# Reshaping a nanobody against Kushneria glutaredoxin

A glutamate projecting from a helix of Kushneria glutaredoxin lay at the center of this site, hydrogen-bonded to the backbone of the nanobody's CDR2 loop. All structures and binding outcomes here were predicted from models rather than measured.

Target sequence: MQDNMDQVVRTPQEQADVDQQCRNLALYEYESCPFCRRVLHEIERLSLNIELRNTREDPTAREELREGGGRTTVPCLRITQETGGAHWMYESADIAAWLRQQFG

Starting nanobody: QVQLVESGGGLVQPGGSLRLSCAASGFTSSTYTEGWFRQDPGKEREFVAALRRFLGTAAYADSVKGRFTISRDNAKNTLYLQMNNPKPEDTAVYYCARKPRLVLRTNAEEWDYWGQGTQVTVSS

Predicted structure:
């Protein structure tokens, strides 16, 4: 029975396909940030294997965010494009909605 | 360097209760799922329960649903399994486990880190 609060379950093949798509994604975050937890909640609900880059524990992650995205605010989803560049998406509500549309 | 250590196993009577603990140390990633498995001699490890990291909801094997409760204490980095109304069929070695992914899978082969196990025996 459907329940949007429960974690999405996929067949092994479907999950492998999603995992491959997620290799292009990384979330810059730290756990105690309430806006980050909103996105982390969606990542878990959607069963997404997205790399997490902790900007409080890893200075490299924070510098990557500053240089690539232009700000050190979190959450930020980095979307690496086939052409070699990256799109840096800020705002937790936008990130959650994007993830839901792509993988929901 | 990473470690999971179970405790709290022992003998319990049917209809009683027992609480298992699993202390985690050395883990730094926030990307994980944690849970409990159990194993009878000569059989493969069987999924018992898992706790979803950010959703906060639990998944249970049908055989324990309504009787066992998984929970955690974040300050102590400790996972619990409360075993209420245990039955002789619940006799097994119980293992806590972690996988470094948020995707929930109940196959033991999908889990990377394991404790040493703690014996639970439910008398008949």
């Amino acid at each position: 029975m459907q329940d949007n609060m429960d974690q999405v379950v996929r067949t092994p093949q479907e999950q492998a396909d999603v995992d491959q798509q997620c290799r292009n994604l990384a979330l810059y975050e730290y756990e105690s940030c309430p806006f980050c937890r909103r996105v982390l909640h969606e990542i878990e609900r959607l069963s997404l294997n997205i790399e997490l880059r902790n900007t409080r524990e890893d200075p490299t992650a924070r510098e990557e965010l500053r240089e690539g995205g232009g700000r050190t605010t979190v959450p930020c989803l980095r979307i690496t494009q086939e052409t070699g560049g990256a799109h840096w998406m800020y705002e937790s509500a936008d990130i959650a909605a994007w993830l839901r549309q792509q993988f929901g | 360097q990473v470690q999971l250590v179970e405790s709290g196993g022992g003998l319990v009577q049917p209809g009683g209760s027992l609480r298992l603990s699993c202390a985690a140390s050395g883990f730094t990633s926030s990307t994980y799922t944690e849970g409990w498995f159990r194993q009878d001699p000569g059989k493969e490890r069987e999924f018992v329960a898992a706790l979803r990291r950010f959703l906060g909801t639990a998944a249970y094997a049908d055989s324990v649903k309504g009787r066992f409760t998984i929970s955690r204490d974040n300050a102590k980095n400790t996972l619990y399994l409360q075993m209420n109304n245990p039955k002789p069929e619940d006799t097994a070695v119980y293992y806590c486990a972690r996988k470094p992914r948020l995707v929930l899978r109940t196959n033991a082969e999908e889990w990377d880190y394991w404790g040493q196990g703690t014996q639970v025996t439910v008398s008949s």

That glutamate was target E44. Binder CDR2 lay across its helix, while CDR3 reached the neighboring loop at target S47 and N49. Numbering is sequential along each chain, not an antibody scheme. Each mutant was compared with the reference, the best design up to that point.

## R53K+R101V

Versus the reference, R53K+R101V was predicted to bind about equally well. In CDR2, lysine kept arginine's salt bridge to target E31 and backbone hydrogen bond to E44. In CDR3, valine rested against target N49 as arginine had, suggesting that this contact needed no charge. Neither replacement was kept.

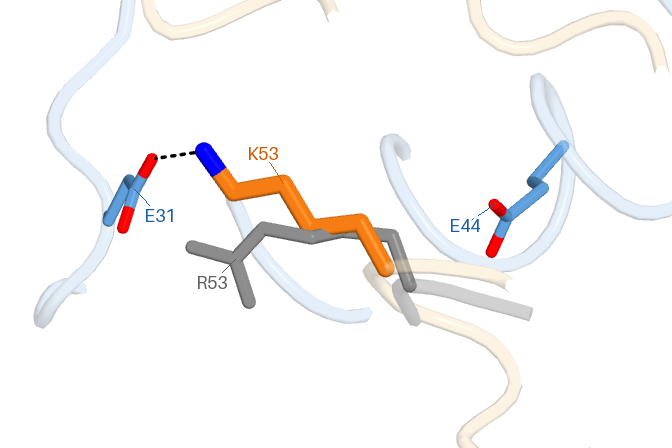
R53K beside target E31 and E44, with the old side chain gray, the new one orange and target residues blue. These views use one predicted model apiece and draw its polar contacts as dashes; the discussion ignores those that don't recur across predictions.

## F54N

F54N was predicted to be strongly affinity-reducing. Binder F54 had lain against target R37, L40 and E44, and the mutant could not be placed reliably. Small, polar asparagine probably covered this helix face poorly.

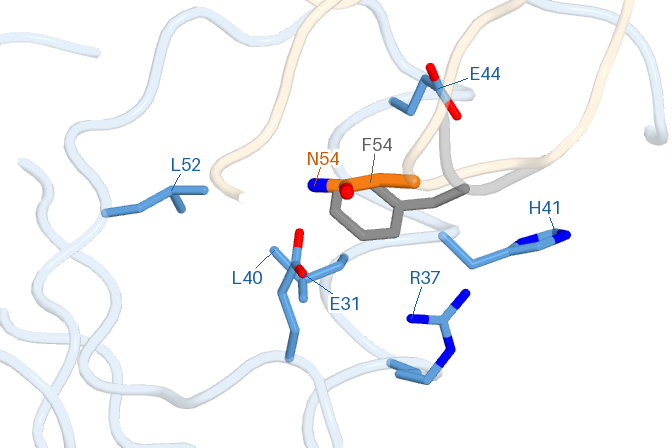
F54N overlaid on the reference pose near target R37, L40 and E44.

## R53I+L104I

The R53I+L104I complex was modelled as far less tight than the reference, with no dependable pose. Isoleucine could not reproduce R53's salt bridge to target E31, whereas L104 in CDR3 had only grazed target Q7. The lost charge was a plausible cause, but the replacements were not separated.

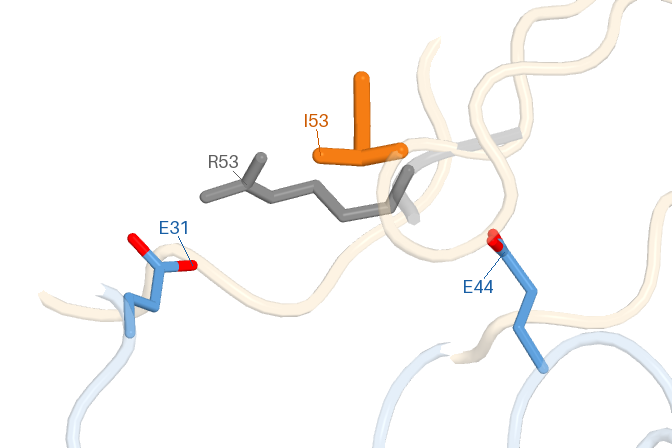
R53I overlaid on the reference pose beside target E31 and E44.

## F54L

In F54L, the predicted interaction was greatly weakened, and the binding geometry became uncertain. Leucine is hydrophobic but lacks the broad ring that had covered target R37, L40 and E44, so greasiness alone seemed insufficient.

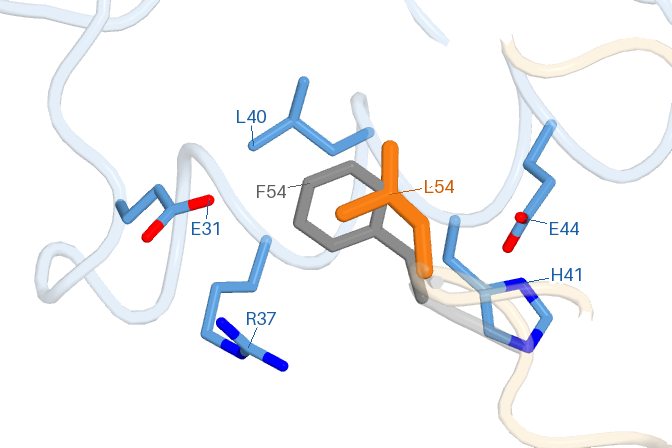
F54L overlaid on the reference pose near target R37, L40 and E44.

## L55N

For L55N, computed binding was much lower, and no convincing pose emerged. Binder L55 had nestled among target Q7, H41, E44 and R45. Although polar, these residues also offer carbon surfaces, which leucine probably suited better than asparagine.

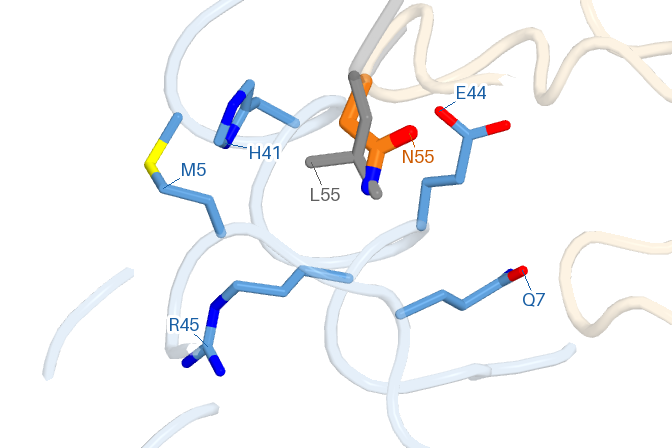
L55N overlaid on the reference pose among target Q7, H41, E44 and R45.

## F54S

Versus the reference, F54S was expected to bind worse. Serine removed the ring from target R37, L40 and E44, and the placement was again unreliable. The contacts did not explain why it suffered less than asparagine or leucine.

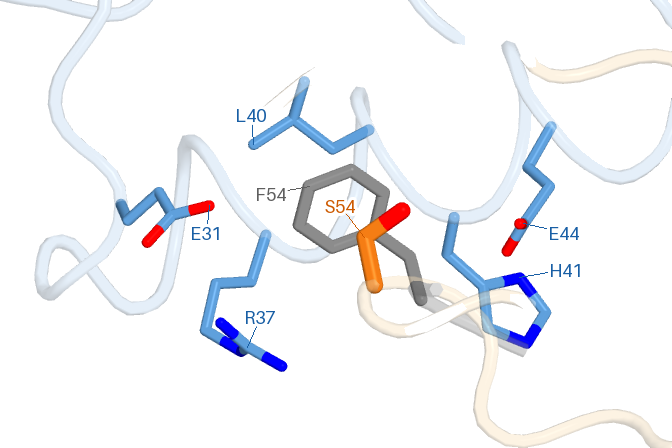
F54S overlaid on the reference pose near target R37, L40 and E44.

## R52N+L102D

R52N+L102D was predicted to be sharply affinity-reducing and yielded no trustworthy pose. Binder R52 in CDR2 had hydrogen-bonded to target Q7, and L102 in CDR3 had pressed against target I43 and E44. Asparagine shortened the reach, while aspartate would put negative charge beside a hydrocarbon and an acid. Either could have hurt.

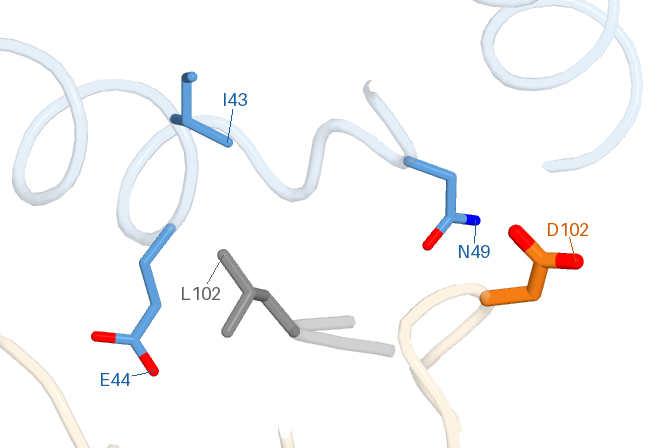
L102D overlaid on the reference pose near target I43, E44 and N49.

## A59V+L102F

The A59V+L102F complex was modelled as tighter than the reference. F102 retained leucine's contacts with target I43 and E44 and added backbone hydrogen bonds to Q7 and N49. In CDR2, V59 brushed target D3, where alanine had made no lasting contact. The ring may have seated CDR3 better, though neither replacement was tested alone. This mutant became the reference.

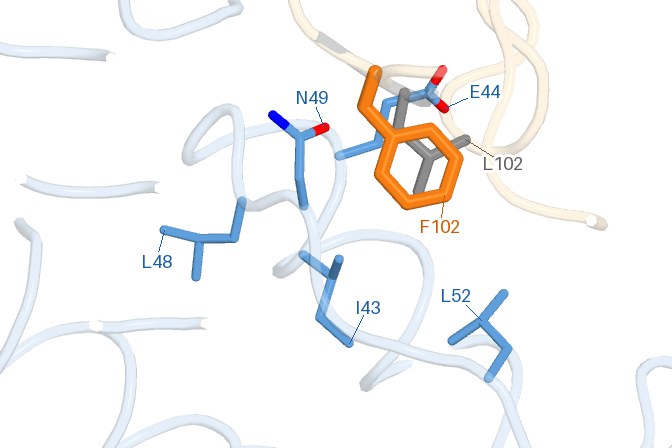
L102F near target I43, E44 and N49.

## V103Q

In V103Q, the predicted interaction was greatly strengthened. Valine had touched target Q15 and S47, while glutamine stayed against Q15 and hydrogen-bonded to N49. In CDR1, binder S30 gained contact with target L52, and binder T31 with target N49. A longer amide side chain apparently suited this polar patch, and V103Q was carried forward.

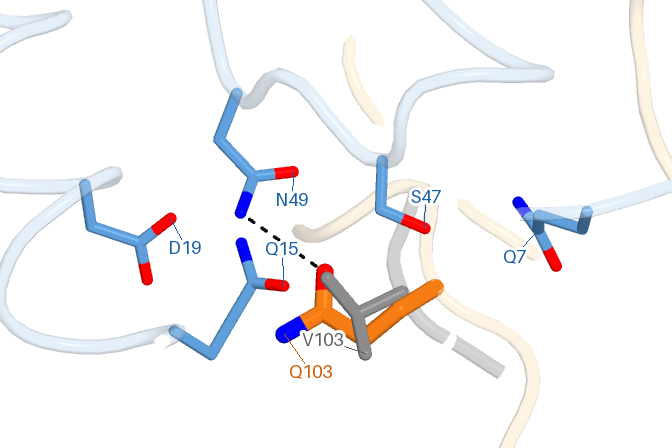
V103Q near target Q15, S47 and N49.

## R52K+R53Y

For R52K+R53Y, computed binding was far lower, and the nanobody adopted a different pose. Binder R52 had hydrogen-bonded to target Q7 and the D3 backbone, but lysine paired with E44 instead. Tyrosine gave up R53's bonds to target E31 and E44, hydrogen-bonding to target E29 and N54 and leaning on target L52. These new contacts evidently did not compensate.

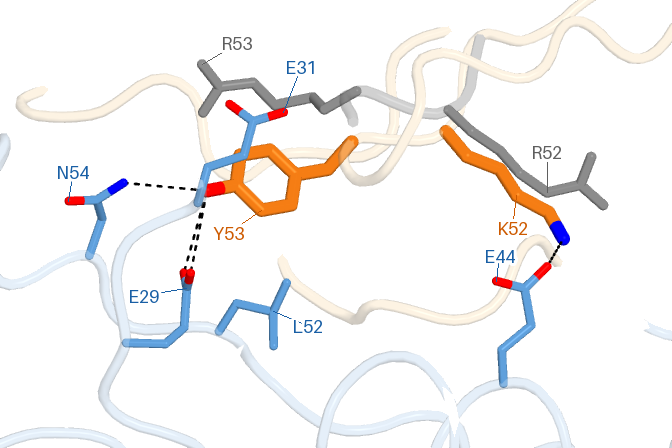
R52K+R53Y near target E29, E31, E44 and N54, with the old binder laid onto the new pose.

## R52K+T57E

Versus the reference, R52K+T57E was predicted to bind worse. Lysine lost arginine's hydrogen bonds and only skimmed target Q7 and E44. Binder T57 in CDR2 had lightly touched target D6, whereas glutamate found no stable partner, perhaps repelled by that acid.

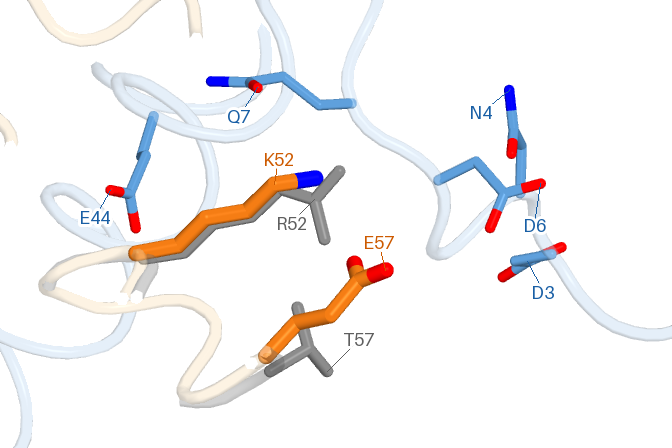
R52K+T57E near target D3, D6, Q7 and E44.

## F54L in the updated reference

F54L was again predicted to be strongly affinity-reducing. Leucine retained contact with target L40 and E44, including the backbone hydrogen bond, but lost phenylalanine's contacts with target E31 and L52. This suggested that the ring's value lay in spanning the gap from helix to strand.

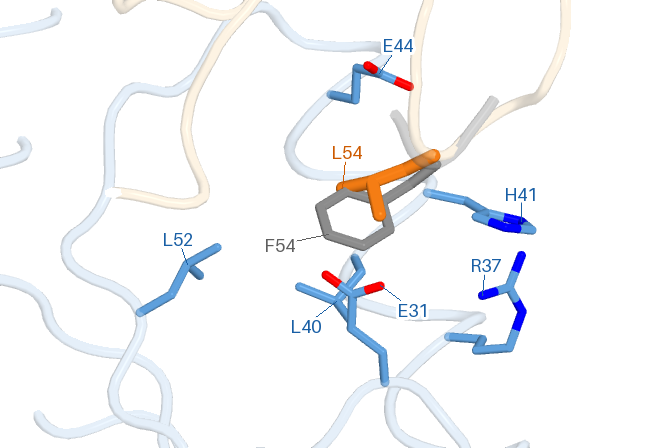
F54L near target E31, L40, E44 and L52.

## F54K

The F54K complex was modelled as much looser than the reference, with no reliable placement. Although target E31 and E44 offered opposite charges, flexible lysine was probably a poor substitute for a flat ring against target L40 and L52.

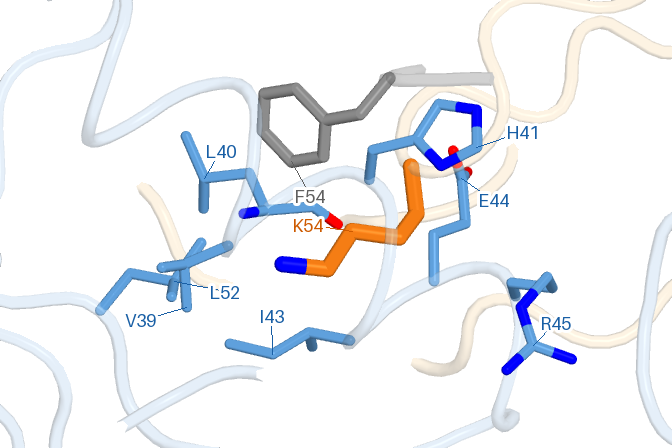
F54K overlaid on the reference pose near target L40, E44 and L52.

## F102M

In F102M, the predicted interaction was severely weakened. Methionine still touched target I43 and E44 and also reached target L40 and L52, but the backbone hydrogen bonds to Q7 and N49 disappeared. The pose shifted, giving CDR3 new contacts around target E51 and L52 while CDR1 lost its hold on N49, I50 and L52. The rigid ring had probably kept the loops in register.

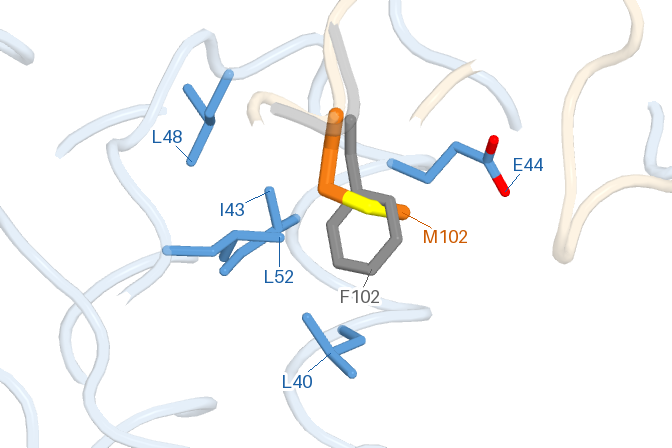
F102M near target L40, I43, E44 and L52, with the old binder laid onto the new pose.

## T57R

For T57R, computed binding was much lower. Where threonine had grazed target D6, arginine formed salt bridges with D3 and E44. The nanobody shifted, and binder R52 and R53 gained salt bridges too, but CDR1 lost its contacts with target N49, I50 and L52. The extra charge pairs apparently did not repay that displacement.

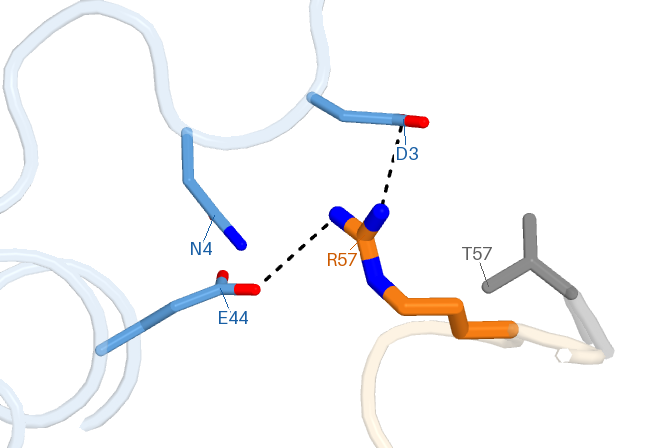
T57R near target D3, N4 and E44, with the old binder laid onto the new pose.

## R52K

Versus the reference, R52K was predicted to bind better. Lysine exchanged arginine's hydrogen bonds to target D3 and Q7 for a hydrogen bond to N4 and a salt bridge with D6. Binder T57 also settled against target D6, and L104 against N4. R52K was kept, and its gain alone implicated R53Y and T57E in the earlier paired losses.

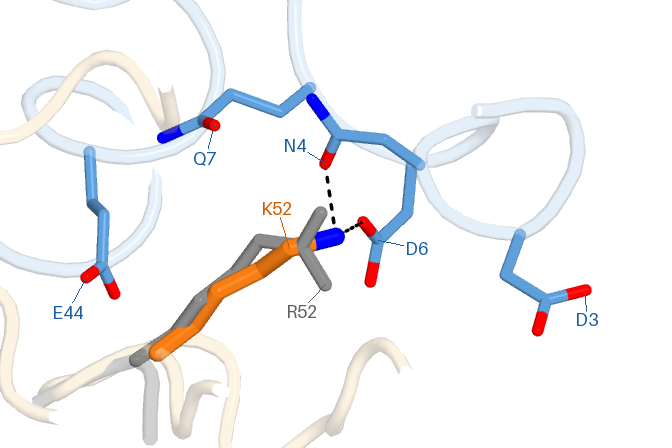
R52K near target D3, N4, D6 and Q7.

## The resulting design

The best design carried R52K+A59V+L102F+V103Q. It had a confidently modelled interface and was predicted to bind far better than the starting nanobody.

Final nanobody: QVQLVESGGGLVQPGGSLRLSCAASGFTSSTYTEGWFRQDPGKEREFVAALKRFLGTAVYADSVKGRFTISRDNAKNTLYLQMNNPKPEDTAVYYCARKPRFQLRTNAEEWDYWGQGTQVTVSS

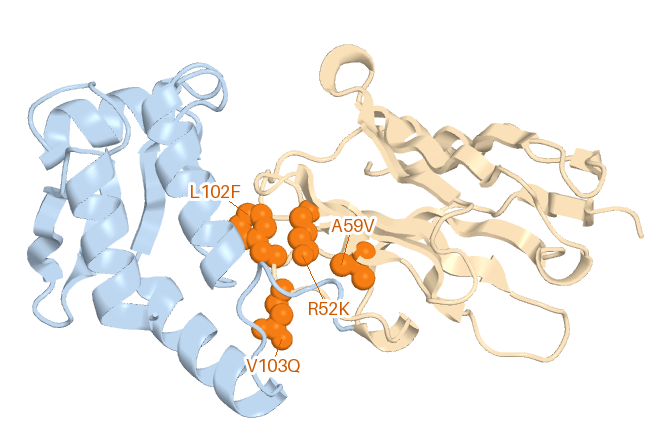
The final complex, with the target pale blue, the binder pale orange and side chains changed from the start as orange spheres.

## What this target wanted

The predictions favored a CDR2 backbone hydrogen-bonded to target E44, surrounded by well-fitted hydrophobic side chains: F54 spanning target L40 and L52, L55 against H41 and R45, and F102 against I43. At the polar edges, they favored a positive residue at binder position 53 for target E31, lysine at 52 for the acidic N-terminal segment, and glutamine at 103 near target Q15. V59 came along without its contribution being isolated.

They disfavored giving up either aromatic ring, making position 55 polar, or replacing the small threonine at 57 with a long charged residue. New contacts, even salt bridges, were a poor trade when they came with a shifted pose that pulled CDR1 away from the target.